# Designing a minibinder for an mRNA interferase

The target was an mRNA interferase from Candidatus Nomurabacteria, possibly a single domain of that protein.

Target sequence: MLQKDIYWANLNPTKGKEQKGKRPVVIISGNTMNRNLGVFIICPISSKIKNYAGCVKLEKNKTNNLTENSEIITFQIRTIAKERMIKKIGEITEEQLKEIFYSLNEVLYY

Starting minibinder: MSLAEFFKSEEDLREFDAALQLFTDALQRNRRRRRRGGSSRENRAGRRAARRAWRFIQPFMRES

A model of the two together, with the target as the first chain:
């Protein structure tokens, strides 16, 4: 499980049963953390395009293997336990990773 | 410090999660402000908290 990987993951529902919490996530934690610890830092991916400021758009393609055009929801950055990762879907590009970091840093200066 | 040394206990993991939560809260406050406008005083406090949390969590994203 490497930085930039997209996984199906079982997220904790805020108010519901756990069996319905599956959604795509992208791993943004560095590979030293990914190899050595039991947690990842991730951003969720949603196919509901809301054009939120700072979210990164993903067009479906063979690299990310998404079924619908989507957004990386940067403001929902969180940790997730390794055991919640189900299956690798695909990957984002280095350019898209840089967009995520740019978005996160932008908040710090406004 | 090495990441393996940092996460030797559940307390270290809780500290990391708390810092990430502070950062996430600041992101959401900033998004609400962009939509509705907000006071400059609230924005300044939120930015300071987010900066502190980011400095703590950022090395875990660039460690390679």
């Amino acid at each position: 499980m490497l930085q930039k990987d997209i996984y199906w993951a079982n997220l904790n529902p805020t108010k519901g049963k756990e069996q319905k919490g599956k959604r795509p996530v992208v791993i943004i934690s560095g590979n030293t953390m990914n190899r050595n610890l039991g947690v990842f830092i991730i951003c969720p991916i949603s196919s509901k395009i809301k054009n939120y400021a700072g979210c990164v758009k993903l067009e479906k393609n063979k690299t990310n293997n998404l079924t619908e055009n989507s957004e990386i929801i940067t403001f929902q950055i969180r940790t997730i336990a390794k055991e919640r990762m189900i299956k690798k879907i695909g990957e984002i590009t280095e350019e898209q990773l840089k967009e995520i970091f740019y978005s996160l840093n932008e908040v710090l200066y406004y | 410090m090495s990441l393996a040394e940092f996460f030797k206990s559940e307390e270290d993991l809780r500290e990391f999660d708390a810092a990430l939560q502070l950062f996430t809260d600041a992101l959401q406050r900033n998004r609400r402000r962009r939509r509705r406008g907000g006071s400059s005083r609230e924005n300044r406090a939120g930015r300071r908290a987010a900066r502190r949390a980011w400095r703590f969590i950022q090395p875990f994203m660039r460690e390679s």

All structures and binding changes described here came from a computational model assessing predicted interfaces, and none was measured.

## 1. R51Q

The mutation R51Q, in the binder's third helix, left predicted binding about the same. The starting design had no reliable pose on the target, so there were no old contacts to compare. The new Gln51 packed against target Leu108 and hydrogen-bonded to its backbone, but this brought no clear advantage. The starting design remained the parent, the best design so far and the basis for the next.

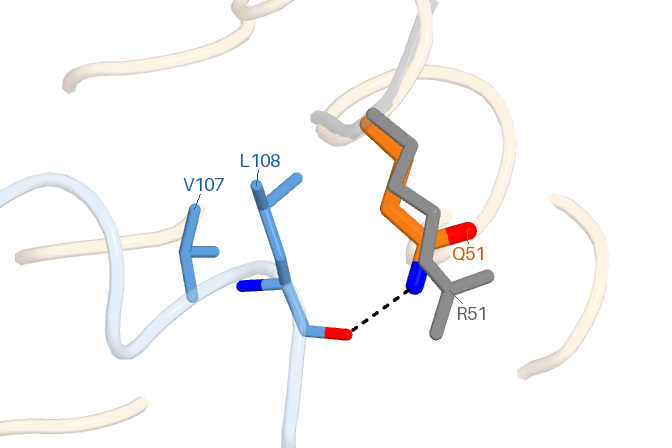
R51Q near target Val107 and Leu108, with the old side chain in gray, the new one in orange and target residues in blue. These views use one predicted model apiece and draw its polar contacts as dashes; the text follows the consensus of the predictions, so the two can differ.

## 2. R31I

R31I, in the second helix, gave a predicted gain. Where the parent could not be placed with confidence, this design rested Ile31 against target Phe75 and Val107. Those nonpolar side chains probably suited a compact hydrocarbon better than a long, charged arginine. This design became the parent.

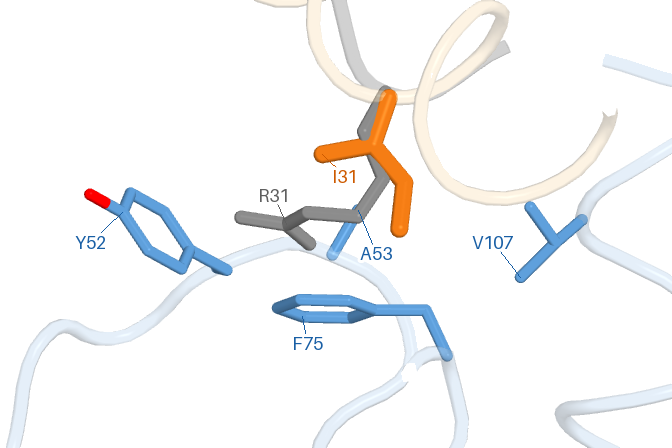
R31I with target Tyr52, Ala53, Phe75 and Val107.

## 3. E63D

Shortening a loop residue near the binder's C-terminus with E63D made little difference to the prediction. Glu63 had packed against target Asn31 and hydrogen-bonded to its backbone. Asp63 kept this arrangement and also bonded to the Asn31 side chain. An exposed hydrogen bond often adds little, since it replaces bonds to water, which may explain the result. The parent was retained.

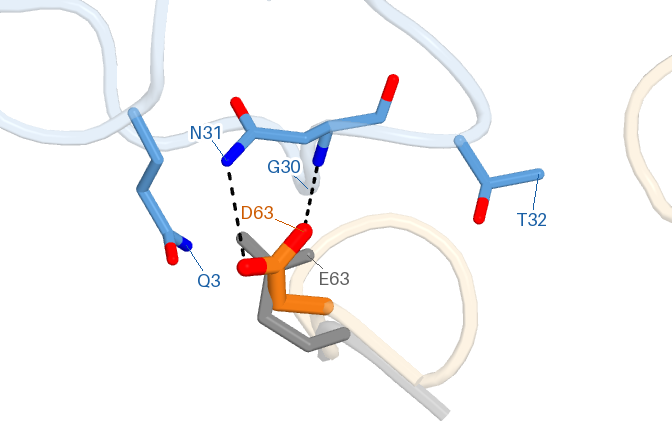
E63D with target Gln3, Gly30, Asn31 and Thr32.

## 4. F23W, R34Q and F60Y

Combining F23W and R34Q in the second helix with F60Y in the third produced a predicted loss. Binder Phe23 had touched target Ile77, Leu104 and Leu108, whereas the larger Trp23 missed Leu108. Gln34 lay against target Tyr110, as Arg34 had. Tyr60 only grazed target Gly30 and Met33, giving up the backbone hydrogen bond and the packing that Phe60 had made there.

Binder Leu20 also lost contact with target Ile77, and binder Thr24 traded a hydrogen bond to that residue's backbone for packing. The interface seemed to have loosened, though no single mutation could be blamed. All three were discarded.

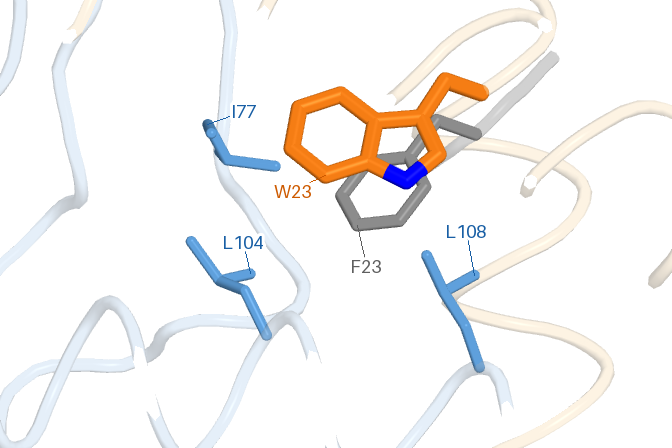
F23W with target Ile77, Leu104 and Leu108.

## 5. I31V, R51Q and M61F

The calculation favored I31V in the second helix together with R51Q and M61F in the third. Val31 kept target Phe75 but no longer reached Val107. Gln51 packed on target Leu108 and Tyr109 without the hydrogen bond that Arg51 had made to the Leu108 backbone, while binder Asn30 gained a bond to that backbone.

Phe61 preserved the methionine's backbone hydrogen bond to target Gln3 and its packing against Ile28, Ile41 and Phe101, and it also reached Ile77. A fuller fit in this hydrophobic pocket was plausible, but the gain belonged to the combination. All three mutations were carried forward.

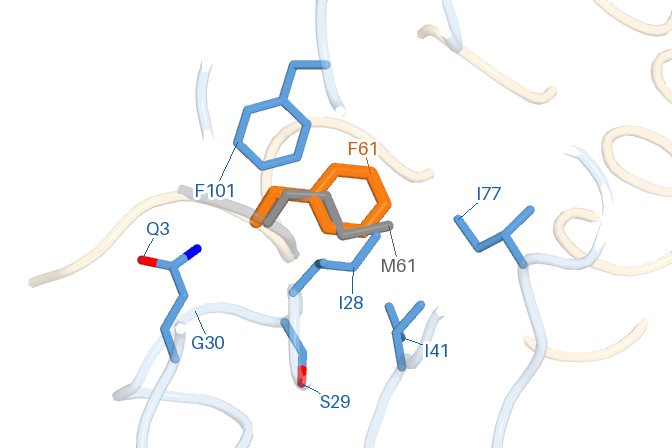
M61F with target Gln3, Ile28, Ile41, Ile77 and Phe101 among the surrounding residues.

## 6. F23D, R32N and F60I

A large predicted loss followed F23D and R32N in the second helix and F60I in the third. The design no longer had a dependable pose. In the parent, Phe23 had sat against target Ile77, Leu104 and Leu108, Phe60 had engaged target Gly30 and Met33, and Arg32 had made no lasting contact. Burying a charged aspartate among nonpolar side chains is costly, making F23D a likely contributor, although it was not tested alone. The parent stood.

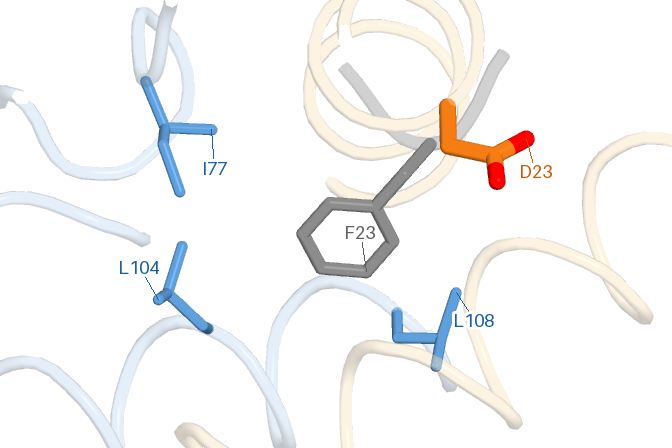
F23D laid onto the parent's pose, with target Ile77, Leu104 and Leu108.

## 7. F61Y

F61Y, which added a hydroxyl to the ring in the third helix, was disfavored by the calculation. Tyr61 kept the backbone hydrogen bond to target Gln3 and the contact with Phe101, but lost Ile28, Ile41 and Ile77. The pocket probably offered neither room nor a partner for the polar group, so the ring sat less well. The parent kept Phe61.

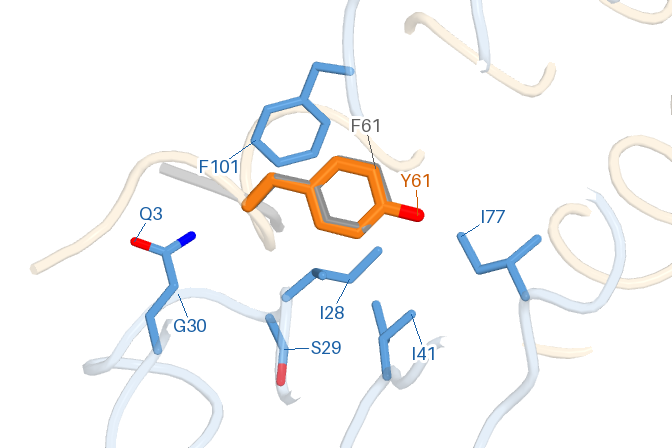
F61Y with target Gln3, Ile28, Ile41, Ile77 and Phe101 among the surrounding residues.

## 8. F7Y, R32Q and R33W

F7Y in the first helix, with R32Q and R33W in the second, led to a predicted loss. Tyr7 retained the phenylalanine's contacts with target Met33 and Leu37 and added Asn36. Binder position 32 still had no steady partner. Arg33 had hydrogen-bonded to the backbone of target Tyr110, but Trp33 merely brushed that residue, and binder Asn30 lost its bond to the target Leu108 backbone.

These polar losses near the target's C-terminus may have outweighed the new contacts, which included a hydrogen bond from the backbone of binder Gly38 to target Tyr110. The mutations were dropped.

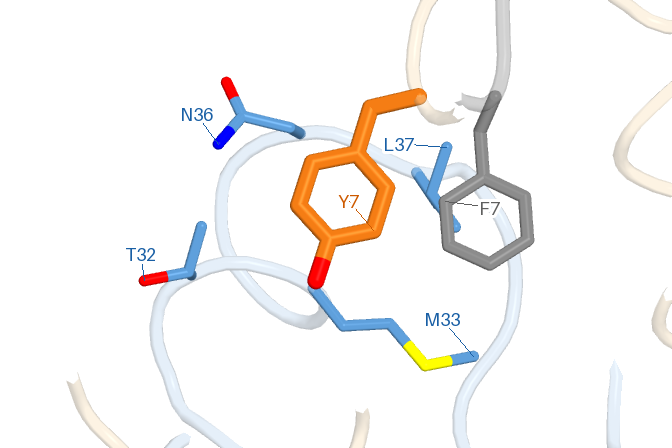
F7Y with target Thr32, Met33, Asn36 and Leu37.

## 9. A4D, K8R and L20F

A4D and K8R in the first helix, joined by L20F in the second, yielded a predicted gain. Asp4 touched target Asn36 less than Ala4 had, and neither lysine nor arginine at binder position 8 held on to the target. Phe20 kept the leucine's contacts with target Ile77, Arg78 and Thr79 and extended to Ile41.

The broad ring plausibly covered these strand and loop residues better, although the mutations were not separated. Binder Asn30 and Val31 also gained packing on target Val107, while binder Thr24 lost its hydrogen bond to the target Ile77 backbone. This design became the parent.

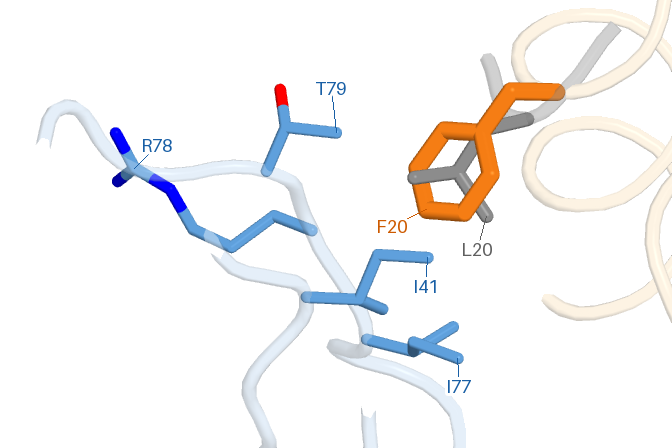
L20F with target Ile41, Ile77, Arg78 and Thr79.

## 10. A50Y

The calculation strongly disfavored A50Y in the third helix. Ala50 had scarcely met target Leu108, and Tyr50 packed against it. However, binder Phe23 lost target Leu104 and Leu108, and binder Asn30 lost its hydrogen bond to the Leu108 backbone. The bulky ring probably crowded the second helix away from the target, gaining local contact at the expense of more useful ones. The mutation was rejected.

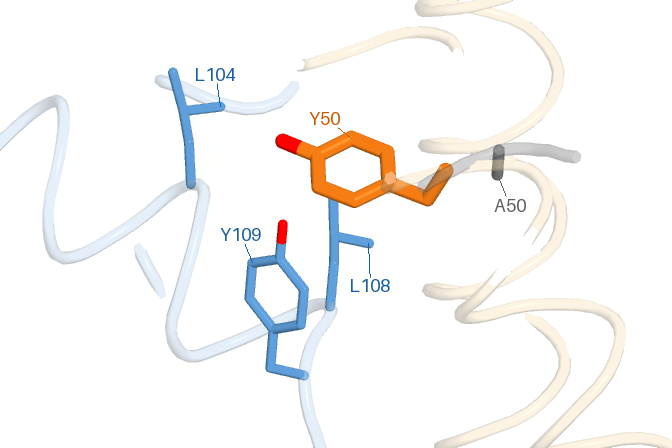
A50Y with target Leu104, Leu108 and Tyr109.

## 11. F61L

Predicted binding was essentially unchanged by F61L in the third helix. Leu61 kept the backbone hydrogen bond to target Gln3 and the packing on Ile28, Ile41 and Phe101, losing only Ile77. Together with the tyrosine result, this suggested that the pocket needed nonpolar bulk more than an aromatic ring, and that reaching Ile77 from here mattered little. Phe61 stayed in the parent.

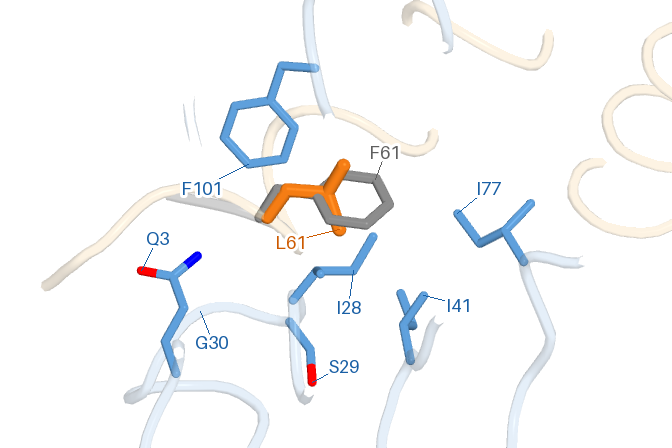
F61L with target Gln3, Ile28, Ile41, Ile77 and Phe101 among the surrounding residues.

## 12. F20V

F20V, in the second helix, caused a large predicted loss. Val20 still touched target Arg78 and Thr79 but fell short of Ile41 and Ile77, both of which Phe20 had covered. Binder Thr24 regained its hydrogen bond to the target Ile77 backbone, which did not compensate. This single mutation suggested that position 20 needed a large hydrophobic side chain, and valine's weaker preference for helices may have added to the cost. The parent was kept.

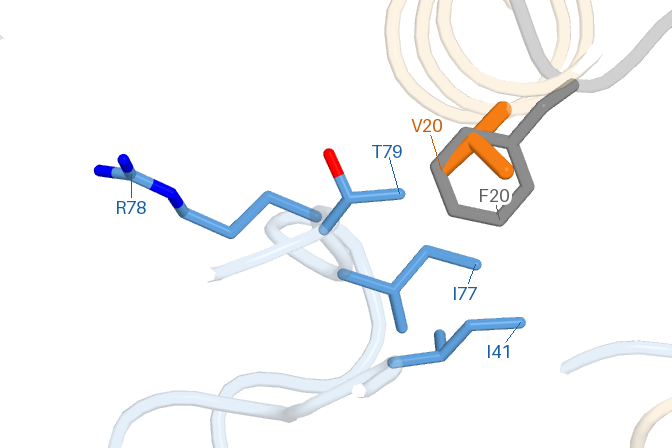
F20V with target Ile41, Ile77, Arg78 and Thr79.

## 13. W54Q, F60Y and R62S

W54Q and F60Y in the third helix, with R62S in the following loop, were roughly neutral in the calculation. Trp54 had packed on target Asn105 and Leu108 and hydrogen-bonded to Asn105. Gln54 gave up the Asn105 packing but kept the rest, and it both touched and bonded to Tyr109. Ser62, like Arg62, hardly engaged the target.

Tyr60 preserved the backbone bond to target Gly30 and the contact with Met33, and added Leu37. Its loose fit in design 4 was therefore not an inevitable effect of tyrosine. Gains and losses apparently balanced, and the parent did not change.

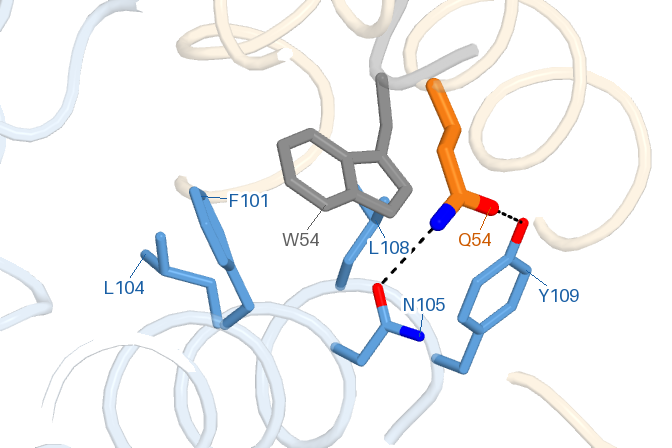
W54Q with target Phe101, Leu104, Asn105, Leu108 and Tyr109.

## 14. V31S, R33Q and R34K

Three mutations in the second helix, V31S, R33Q and R34K, together gave a large predicted loss. Ser31 kept target Phe75 and hydrogen-bonded to the Ala53 backbone, but lost Val107. Gln33 lacked even the light contact that Arg33 had made with target Tyr110. Lys34 still packed on target Ala53 and Tyr110, yet did not form the arginine's salt bridge with Glu106.

A polar residue on a nonpolar patch and a missing charge pair could both have contributed, in unknown proportions. None of these mutations was kept.

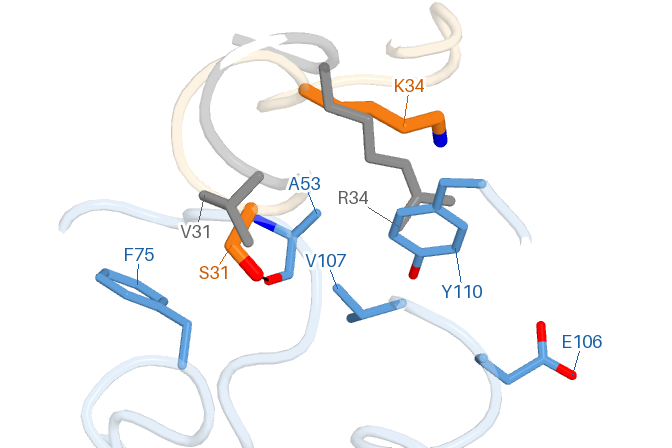
V31S and R34K with target Ala53, Phe75, Glu106, Val107 and Tyr110.

## 15. A50G

Removing a methyl group from the third helix with A50G was favored by the calculation. Gly50, like Ala50, made only marginal contact with target Leu108, so its own contacts did not explain the gain. Elsewhere, binder Leu27 exchanged target Phe75 for Leu104, which binder Phe23 released, and binder Arg33 packed on target Tyr110 and bonded to its backbone.

Glycine usually destabilizes a helix, but here the extra room may have let the binder settle differently, consistent with the crowding inferred for tyrosine. This design became the parent.

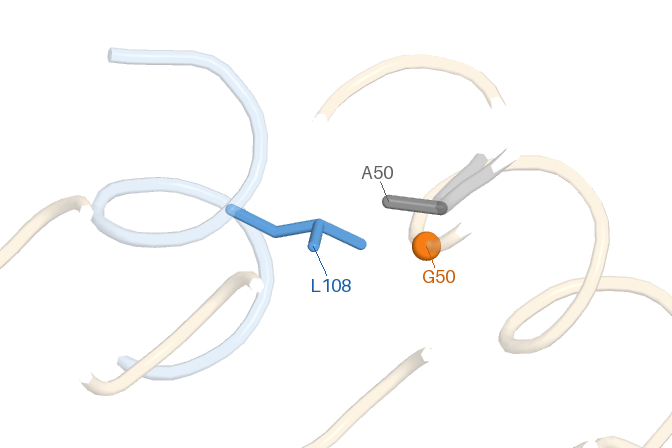
A50G beside target Leu108.

## 16. L27A

With L27A in the second helix came a predicted loss. Leu27 had spanned target Leu104, Val107 and Leu108, whereas Ala27 reached only Val107. Binder Phe23 and Ala26 picked up contacts with this target helix, but binder Asn30 lost its packing on Val107 and its bond to the Leu108 backbone. The neighbors apparently could not replace the leucine's bulk, and the mutation was discarded.

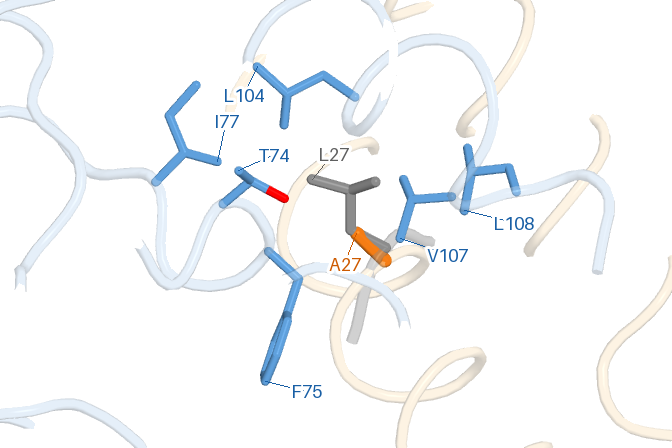
L27A with target Thr74, Phe75, Ile77, Leu104, Val107 and Leu108.

## What the predictions favored

Design 15 was the best overall, with a confidently modelled interface and a large predicted gain over the start. It carried A4D, K8R, L20F, R31V (by way of isoleucine), A50G, R51Q and M61F.

Final sequence: MSLDEFFRSEEDLREFDAAFQLFTDALQRNVRRRRRGGSSRENRAGRRAGQRAWRFIQPFFRES

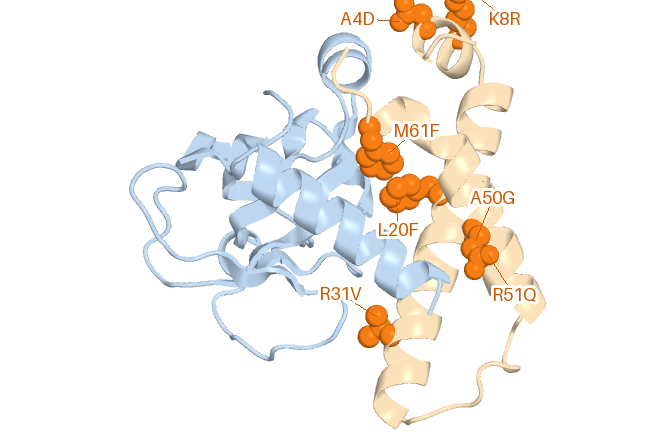
The final complex, with the target in pale blue, the binder in pale orange and side chains that differ from the start as orange spheres.

The predictions favored a hydrophobic binder face spanning the target's Ile41 and Ile77 and its C-terminal helix. Single mutations supported a large nonpolar residue at binder position 20, leucine over alanine at 27, a nonpolar residue at 31, and phenylalanine or leucine at 61. Phe23 also lay in this core, against target Ile77 and Leu108, though it was only changed in combinations.

Polar contacts bordered the core. Binder Asn30, Gln51 and Arg33 bonded to the target backbone between Val107 and Tyr110, and binder Arg34 paired with target Glu106. At the other end, the backbones of binder Phe60, Phe61 and Glu63 bonded to target Gly30, Gln3 and Asn31, respectively. The individual worth of these bonds was not established.

Binder position 50 did best with glycine, probably because space beside target Leu108 was tight. The calculation disfavored bulk there, small side chains at 20 or 27, and a hydroxyl on the ring at 61. Less directly, it argued against charge at 23 and against combining a polar residue at 31 with replacement of the arginines at 33 and 34.